# Side-chain changes at an antibody interface with a bacterial cupin

Target, a bacterial cupin: MEIEVRKPTPEELEKLNIKSWPIWEKEESSFDWYYDEQETCYFLEGEVEVELPDGRRIKVEKGDLAVFPQGLKCKWNIKKAVRKHYNFG

Starting antibody Fv: VH: QVQLQESGPGLVKPSETLSLTCAVSGYSINSNFYWGWIRQPPGKGLEWIGSILFSRYTSYNPSLKSRVTISVDTSKNQFSLKLSSVTAADTAVYYCAGRKNDSFAFDNWGQGTLVTVSS VL: QSVLTQPPSVSAAPGQKVTISCSGSSSDLANVLLSWYQQLPGTAPKKLIYDNNKRASGIPDRFSGSKSGTSATLGITGLQTGDEADYYCGTPLSHRRFVFGGGTKLEIK

Numbering is sequential along each chain, not by an antibody scheme. Antibody residues carry VH or VL, and unprefixed residues belong to the target.

The site lay mostly on strands, where aromatic residues (Trp24, Phe31, Trp33, Tyr86, Phe88) were accompanied by acids and lysines. VH met Pro22 through Lys26 and Tyr86 through Phe88, while VL mainly covered Phe31 through Glu37. All structures, and every verdict on stronger, weaker or unchanged binding, came from computation rather than measurement.

## Round 1: VL Ala30→Ser

VL Ala30, in CDR-L1, had no consistent contact with the target. Serine ranked level with the starting design and was not kept. It only grazed Asp32, probably too lightly to matter.

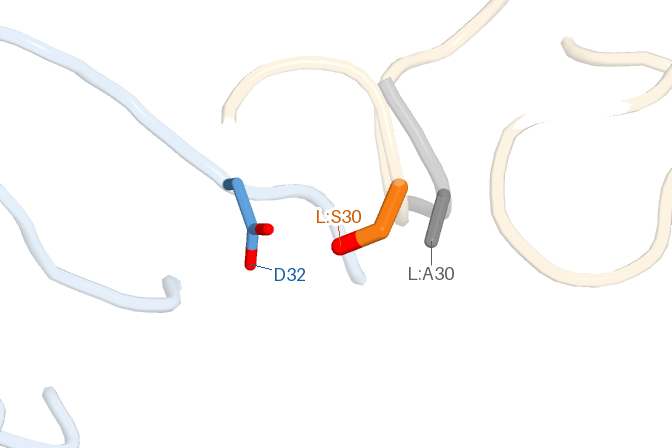
VL Ala30→Ser beside Asp32, with the old side chain gray, the new one orange and target residues blue. Here and below, any dashes link polar atoms that lie close in one sampled model; the text follows the consensus of the predictions, so the two can differ.

## Round 2: VH Asn101→Asp + VL His95→Glu

VH Asn101, in CDR-H3, lay against Trp24 and hydrogen-bonded to Ile23, Trp24 and Tyr86. VL His95, in CDR-L3, touched Trp24, Trp33 and Phe88. The pair came out far behind in the prediction. No reliable pose emerged, so the loss could not be traced to particular contacts or to either change.

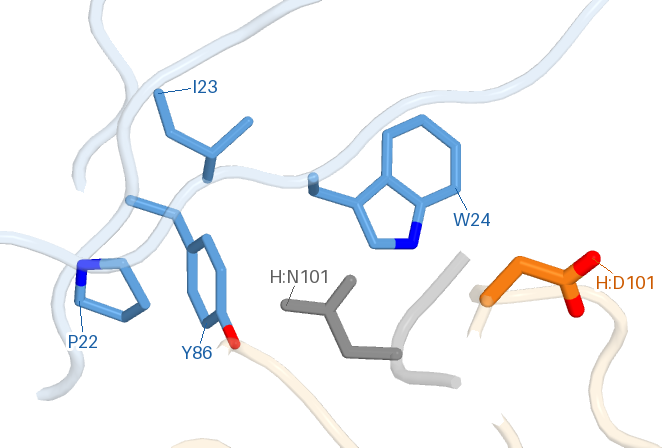
VH Asn101→Asp laid onto the earlier pose, with Ile23, Trp24 and Tyr86.

## Round 3: VL Arg96→Met

VL Arg96, in CDR-L3, formed a salt bridge with Glu37 and rested against Phe88. Predicted affinity was essentially unchanged, and arginine stayed. Methionine merely brushed Asp36, suggesting that the arginine's contacts were dispensable.

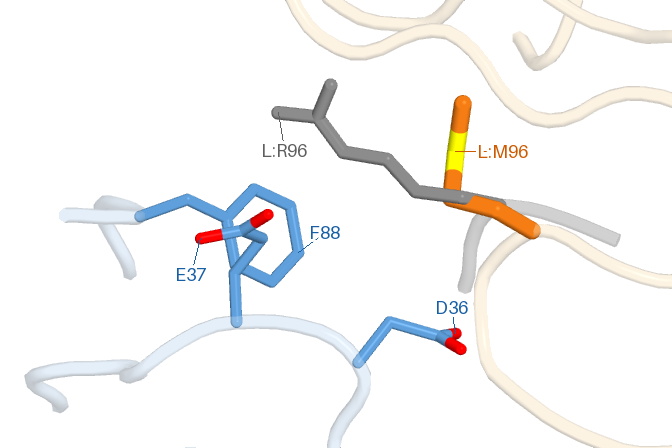
VL Arg96→Met with Asp36, Glu37 and Phe88.

## Round 4: VH Tyr57→Trp + VL Leu33→Arg

VH Tyr57, in CDR-H2, touched Pro22 and Phe88 and hydrogen-bonded to Asn87, while VL Leu33, in CDR-L1, lay against Phe31. The variant ranked lower. Tryptophan kept the packing but lost the hydrogen bond, and arginine retained Phe31 while bonding to the Ser30 backbone. Either the missing hydroxyl or a charge placed at a hydrophobic contact could have been responsible.

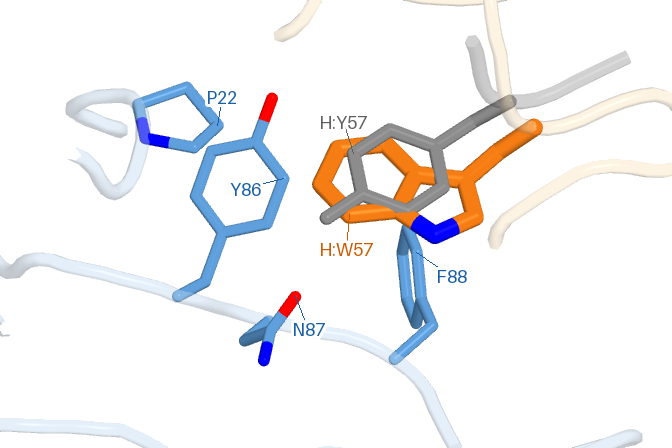
VH Tyr57→Trp with Pro22, Asn87 and Phe88.

## Round 5: VL Asn31→Val + VL Ser94→Arg

VL Asn31, in CDR-L1, held Asp32 through backbone and side-chain hydrogen bonds, and VL Ser94, in CDR-L3, bonded to Asp36. Predicted affinity was much lower. Valine packed against Trp33 and arginine against Tyr34 and Asp36, without those bonds. Other contacts went too, including the salt bridge from VL Asp28 to Lys73. Packing apparently could not replace the polar network.

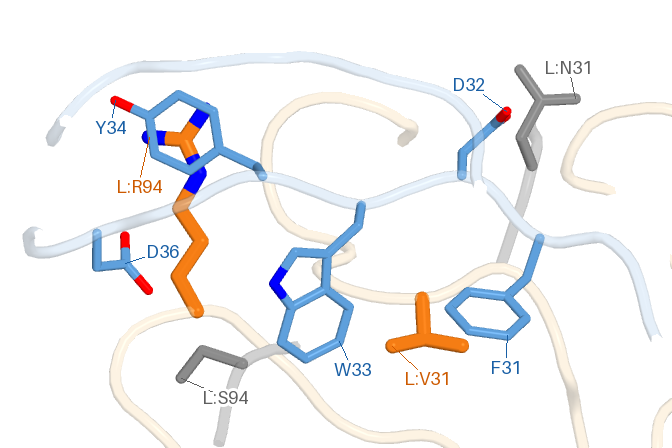
VL Asn31→Val + VL Ser94→Arg with Asp32, Trp33, Tyr34 and Asp36, the old binder laid onto the new pose.

## Round 6: VL Leu33→Phe

VL Leu33 touched only Phe31. The phenylalanine variant was expected to be a weaker binder. Its ring also reached Lys26, but VH Phe104 lost that contact, and backbone hydrogen bonds from VH Asn101 to Trp24 and VL Asn31 to Asp32 disappeared. The added bulk probably displaced its neighbours.

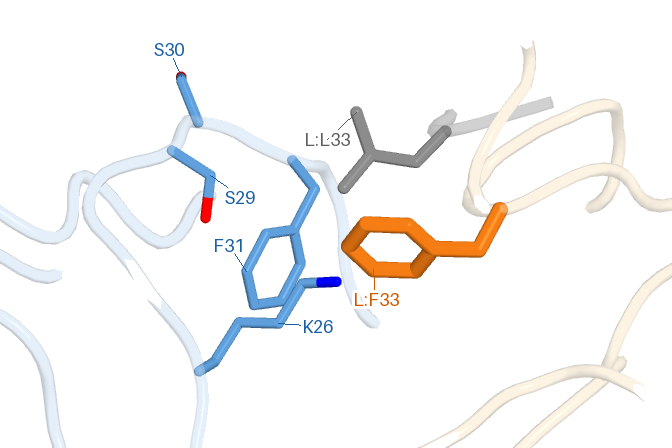
VL Leu33→Phe with Lys26 and Phe31.

## Round 7: VH Tyr34→Trp + VH Asn101→Lys

VH Tyr34, in CDR-H1, made no lasting contact, whereas VH Asn101 engaged Ile23, Trp24 and Tyr86. The pair tied with the best design so far in the prediction and was dropped. Tryptophan reached Phe88. Lysine lay along Ile23 and Trp24, keeping its backbone bond to Trp24 but losing the asparagine's side-chain bonds. New packing may have offset that loss.

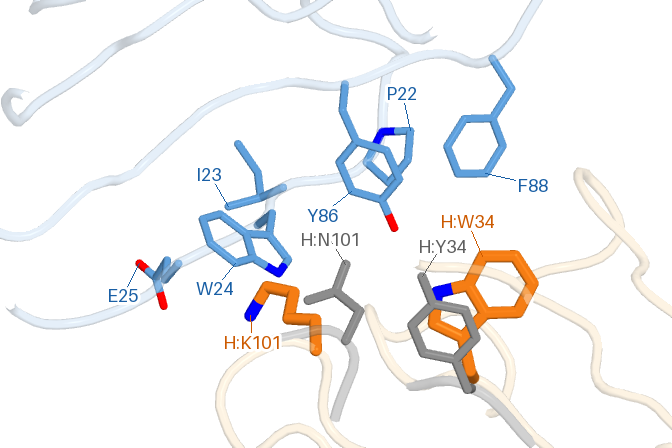
VH Tyr34→Trp + VH Asn101→Lys with Ile23, Trp24, Tyr86 and Phe88.

## Round 8: VL Lys54→Ala

VL Lys54, in CDR-L2, formed a salt bridge with Glu27. Alanine came out behind in the prediction. It made no stable contact, which suggested that this charge pair contributed.

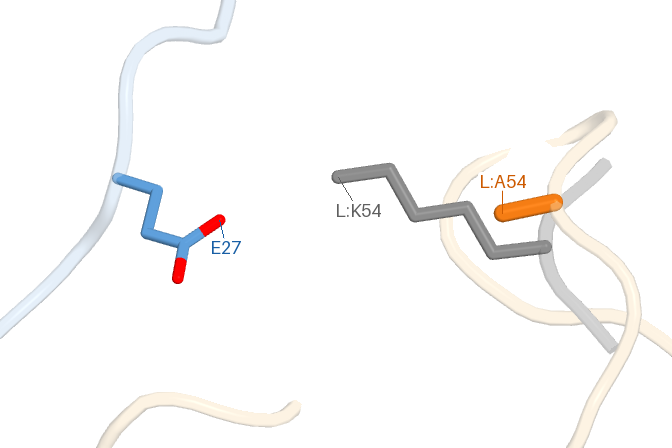
VL Lys54→Ala beside Glu27.

## Round 9: VH Asp102→His

VH Asp102, in CDR-H3, sat against Glu25 despite their like charges. Histidine left the ranking about where it was and was not adopted. It still touched Glu25, while VL Arg96 lost Phe88. The repulsion may have been mild, or its relief cancelled elsewhere.

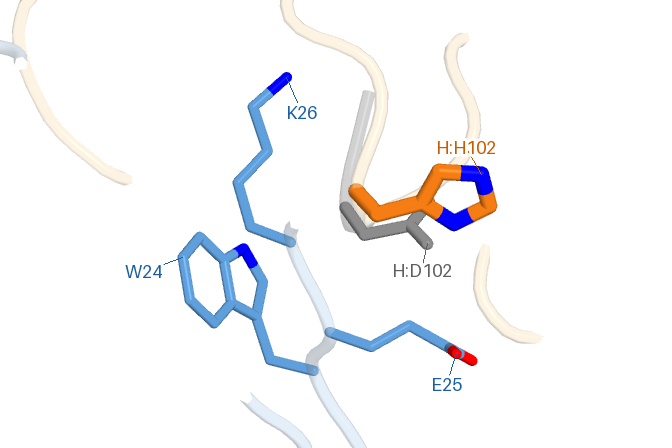
VH Asp102→His with Trp24, Glu25 and Lys26.

## Round 10: VH Phe104→Trp

VH Phe104, in CDR-H3, nestled among Lys26, Phe31 and Trp33. With tryptophan, predicted affinity was lower. The partners were the same, so the contacts did not explain the result, though the larger ring may have fitted less well.

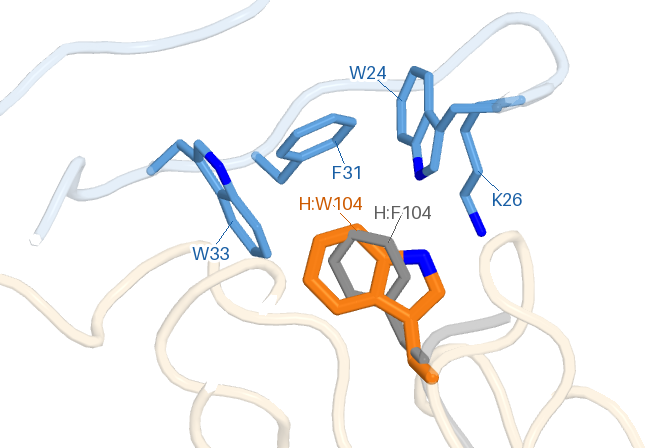
VH Phe104→Trp with Lys26, Phe31 and Trp33.

## Round 11: VH Ser55→Gly + VH Asn101→Asp

VH Ser55, in CDR-H2, had no regular target partner, and VH Asn101 bonded to Ile23, Trp24 and Tyr86. The pair ranked higher and became the best design so far.

Aspartate kept the Trp24 and Tyr86 bonds, released Ile23 and packed against Tyr86. Next door, VH Asp102 gained contact with Trp24 and a bond to the Glu25 backbone, although VH Tyr57 lost its Asn87 bond. Glycine formed no steady contact, but its flexibility may have helped the loops settle. Neither change could be credited alone.

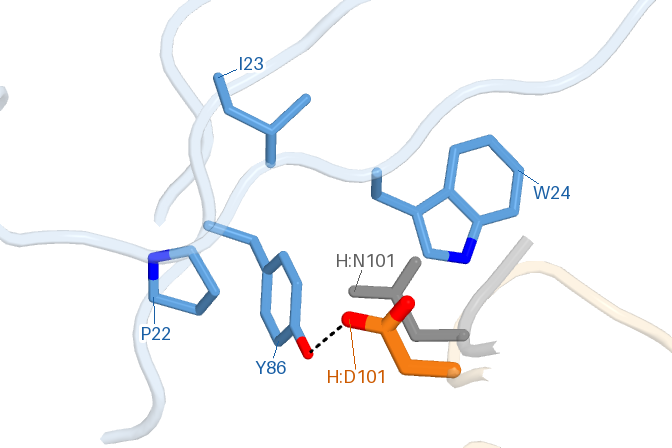
VH Asn101→Asp with Ile23, Trp24 and Tyr86.

## Round 12: VH Phe104→Thr + VL Asp51→Asn

VH Phe104 touched Lys26, Phe31 and Trp33, and VL Asp51, in CDR-L2, formed a salt bridge with Lys26. This variant was expected to be a far weaker binder. It could not be placed on the target with confidence. Removing both the ring and the countercharge beside Lys26 was a plausible cause.

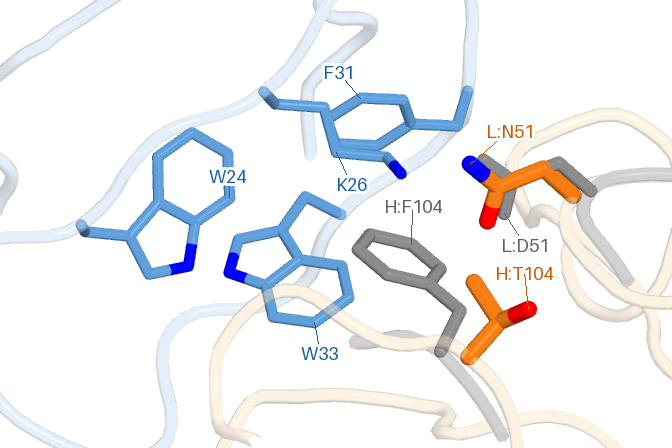
VH Phe104→Thr + VL Asp51→Asn laid onto the earlier pose, with Lys26, Phe31 and Trp33.

## Round 13: VH Phe54→Arg

VH Phe54, in CDR-H2, by now rested on Pro22 and Tyr86. Arginine came out ahead in the prediction and was carried forward. It preserved the Pro22 contact and hydrogen-bonded to Tyr86, while VH Asp101 lost its backbone bond to Trp24. A long chain with a hydrogen-bonding tip likely suited this partly polar spot better than a plain ring.

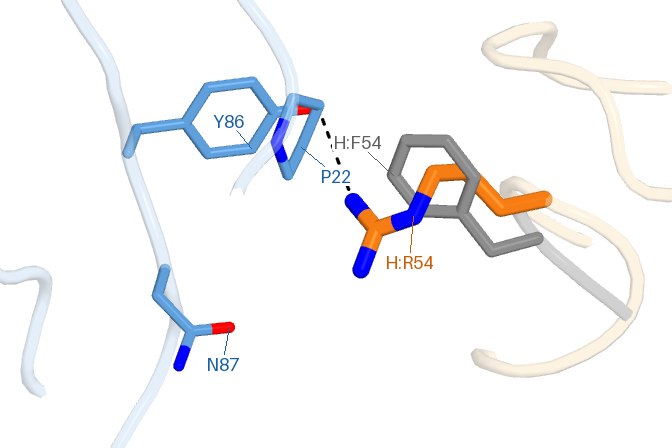
VH Phe54→Arg with Pro22, Tyr86 and Asn87.

## Round 14: VH Leu53→Thr + VH Asp102→Glu

VH Leu53, in CDR-H2, lay against Phe88, while VH Asp102 touched Trp24 and bonded to the Glu25 backbone. The pair ranked far lower. Threonine only skimmed Tyr86, and glutamate stayed near Glu25, bonding through its own backbone to Lys26. VH Arg54 and VH Asp101 both lost their bonds to Tyr86, which may have outweighed the contacts that VH Tyr57 regained.

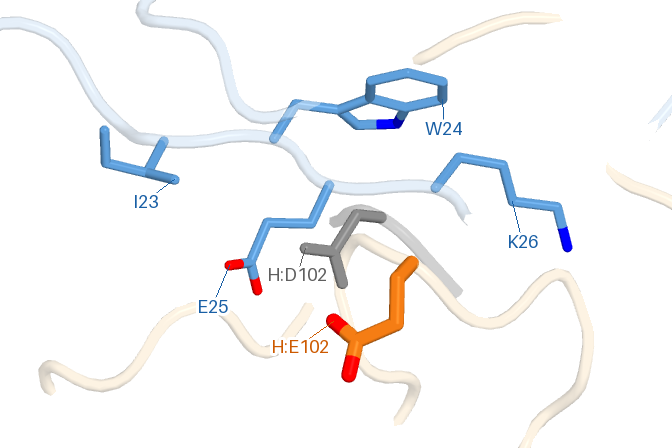
VH Asp102→Glu with Trp24, Glu25 and Lys26.

## Round 15: VH Arg54→Lys + VL Asn31→Ser

VH Arg54 touched Pro22 and bonded to Tyr86. VL Asn31 now bonded to Ser30 as well as Asp32 and lay against Phe31. Predicted affinity fell sharply. Lysine kept only Pro22, and serine hardly reached Ser30, Phe31 or Asp32. Though conservative, both changes removed hydrogen bonds, suggesting that reach and geometry mattered beyond charge or polarity.

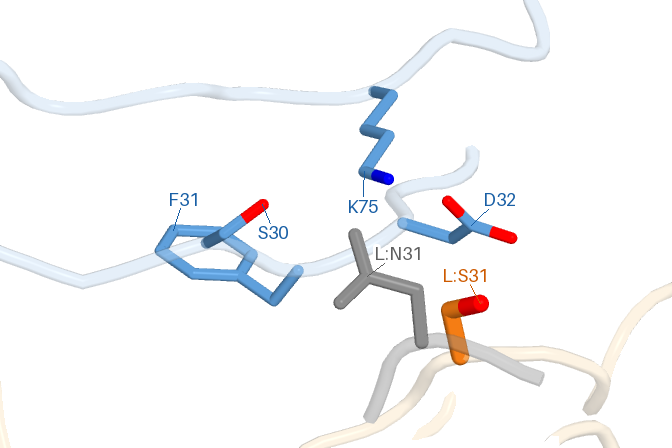
VL Asn31→Ser with Ser30, Phe31 and Asp32.

## Round 16: VL Ala30→Ser + VL His95→Glu

VL Ala30 still lacked a partner, while VL His95 touched Trp33 and Phe88 and hydrogen-bonded to Glu39. Predicted affinity was higher, and both changes were kept.

Serine made no persistent contact. Glutamate retained the aromatic packing and gained a backbone-to-backbone bond with Tyr34, despite the like charge of nearby Glu39. VL Arg96 added a backbone bond to Asp36 and regained Phe88. Better seating of CDR-L3 was a likely reason, but neither change was isolated here. VH Asp101 and VL Glu95 had fared badly together in round 2, so their effect seemed to depend on the surrounding sequence.

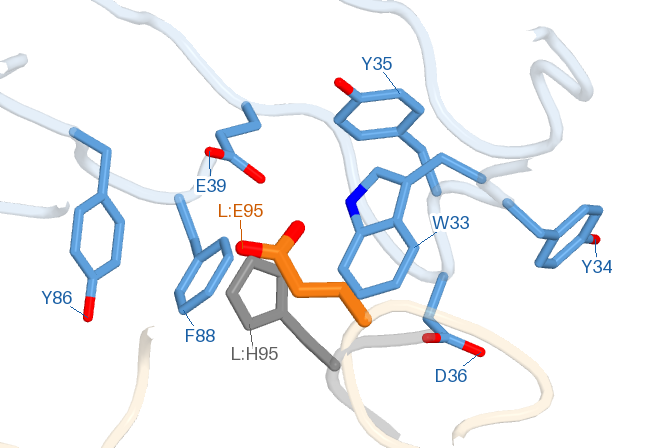
VL His95→Glu with Trp33, Tyr34, Glu39 and Phe88.

## VH Phe54→Arg + VH Ser55→Gly + VH Asn101→Asp + VL Ala30→Ser + VL His95→Glu

The round 16 design was the best overall. It ranked far above the start, and its interface was predicted with confidence.

Final sequence: VH: QVQLQESGPGLVKPSETLSLTCAVSGYSINSNFYWGWIRQPPGKGLEWIGSILRGRYTSYNPSLKSRVTISVDTSKNQFSLKLSSVTAADTAVYYCAGRKDDSFAFDNWGQGTLVTVSS VL: QSVLTQPPSVSAAPGQKVTISCSGSSSDLSNVLLSWYQQLPGTAPKKLIYDNNKRASGIPDRFSGSKSGTSATLGITGLQTGDEADYYCGTPLSERRFVFGGGTKLEIK

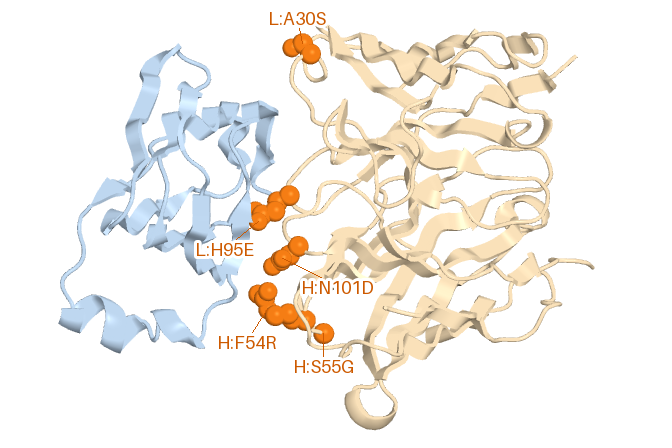
The final complex, with the target pale blue, the antibody pale orange and side chains that differ from the start as orange spheres.

## What this target wants

The predictions favored moderately sized hydrophobic residues against Phe31: phenylalanine at VH 104, which also met Lys26 and Trp33, and leucine at VL 33. Around them, the preferred designs offered well-placed hydrogen bonds, from VH Arg54 and VH Asp101 to Tyr86, VL Asn31 to Asp32, VL Ser94 to Asp36, and the VL Glu95 backbone to Tyr34. Of these polar residues, only VH Arg54 was supported by a single change.

Among the salt bridges, the predictions favored keeping VL Lys54 opposite Glu27 and, less certainly, VL Asp51 opposite Lys26. In the starting design, VL 30, VL 96 and VH 102 each tolerated a substitution.

The predictions argued against larger rings at VH 104 or VL 33, and against combinations that gave up hydrogen bonds to Asp32 or left Tyr86 unbonded after VH Arg54 was in place. A nearby like charge was not enough to rule a residue out, and neither was a poor showing in one combination.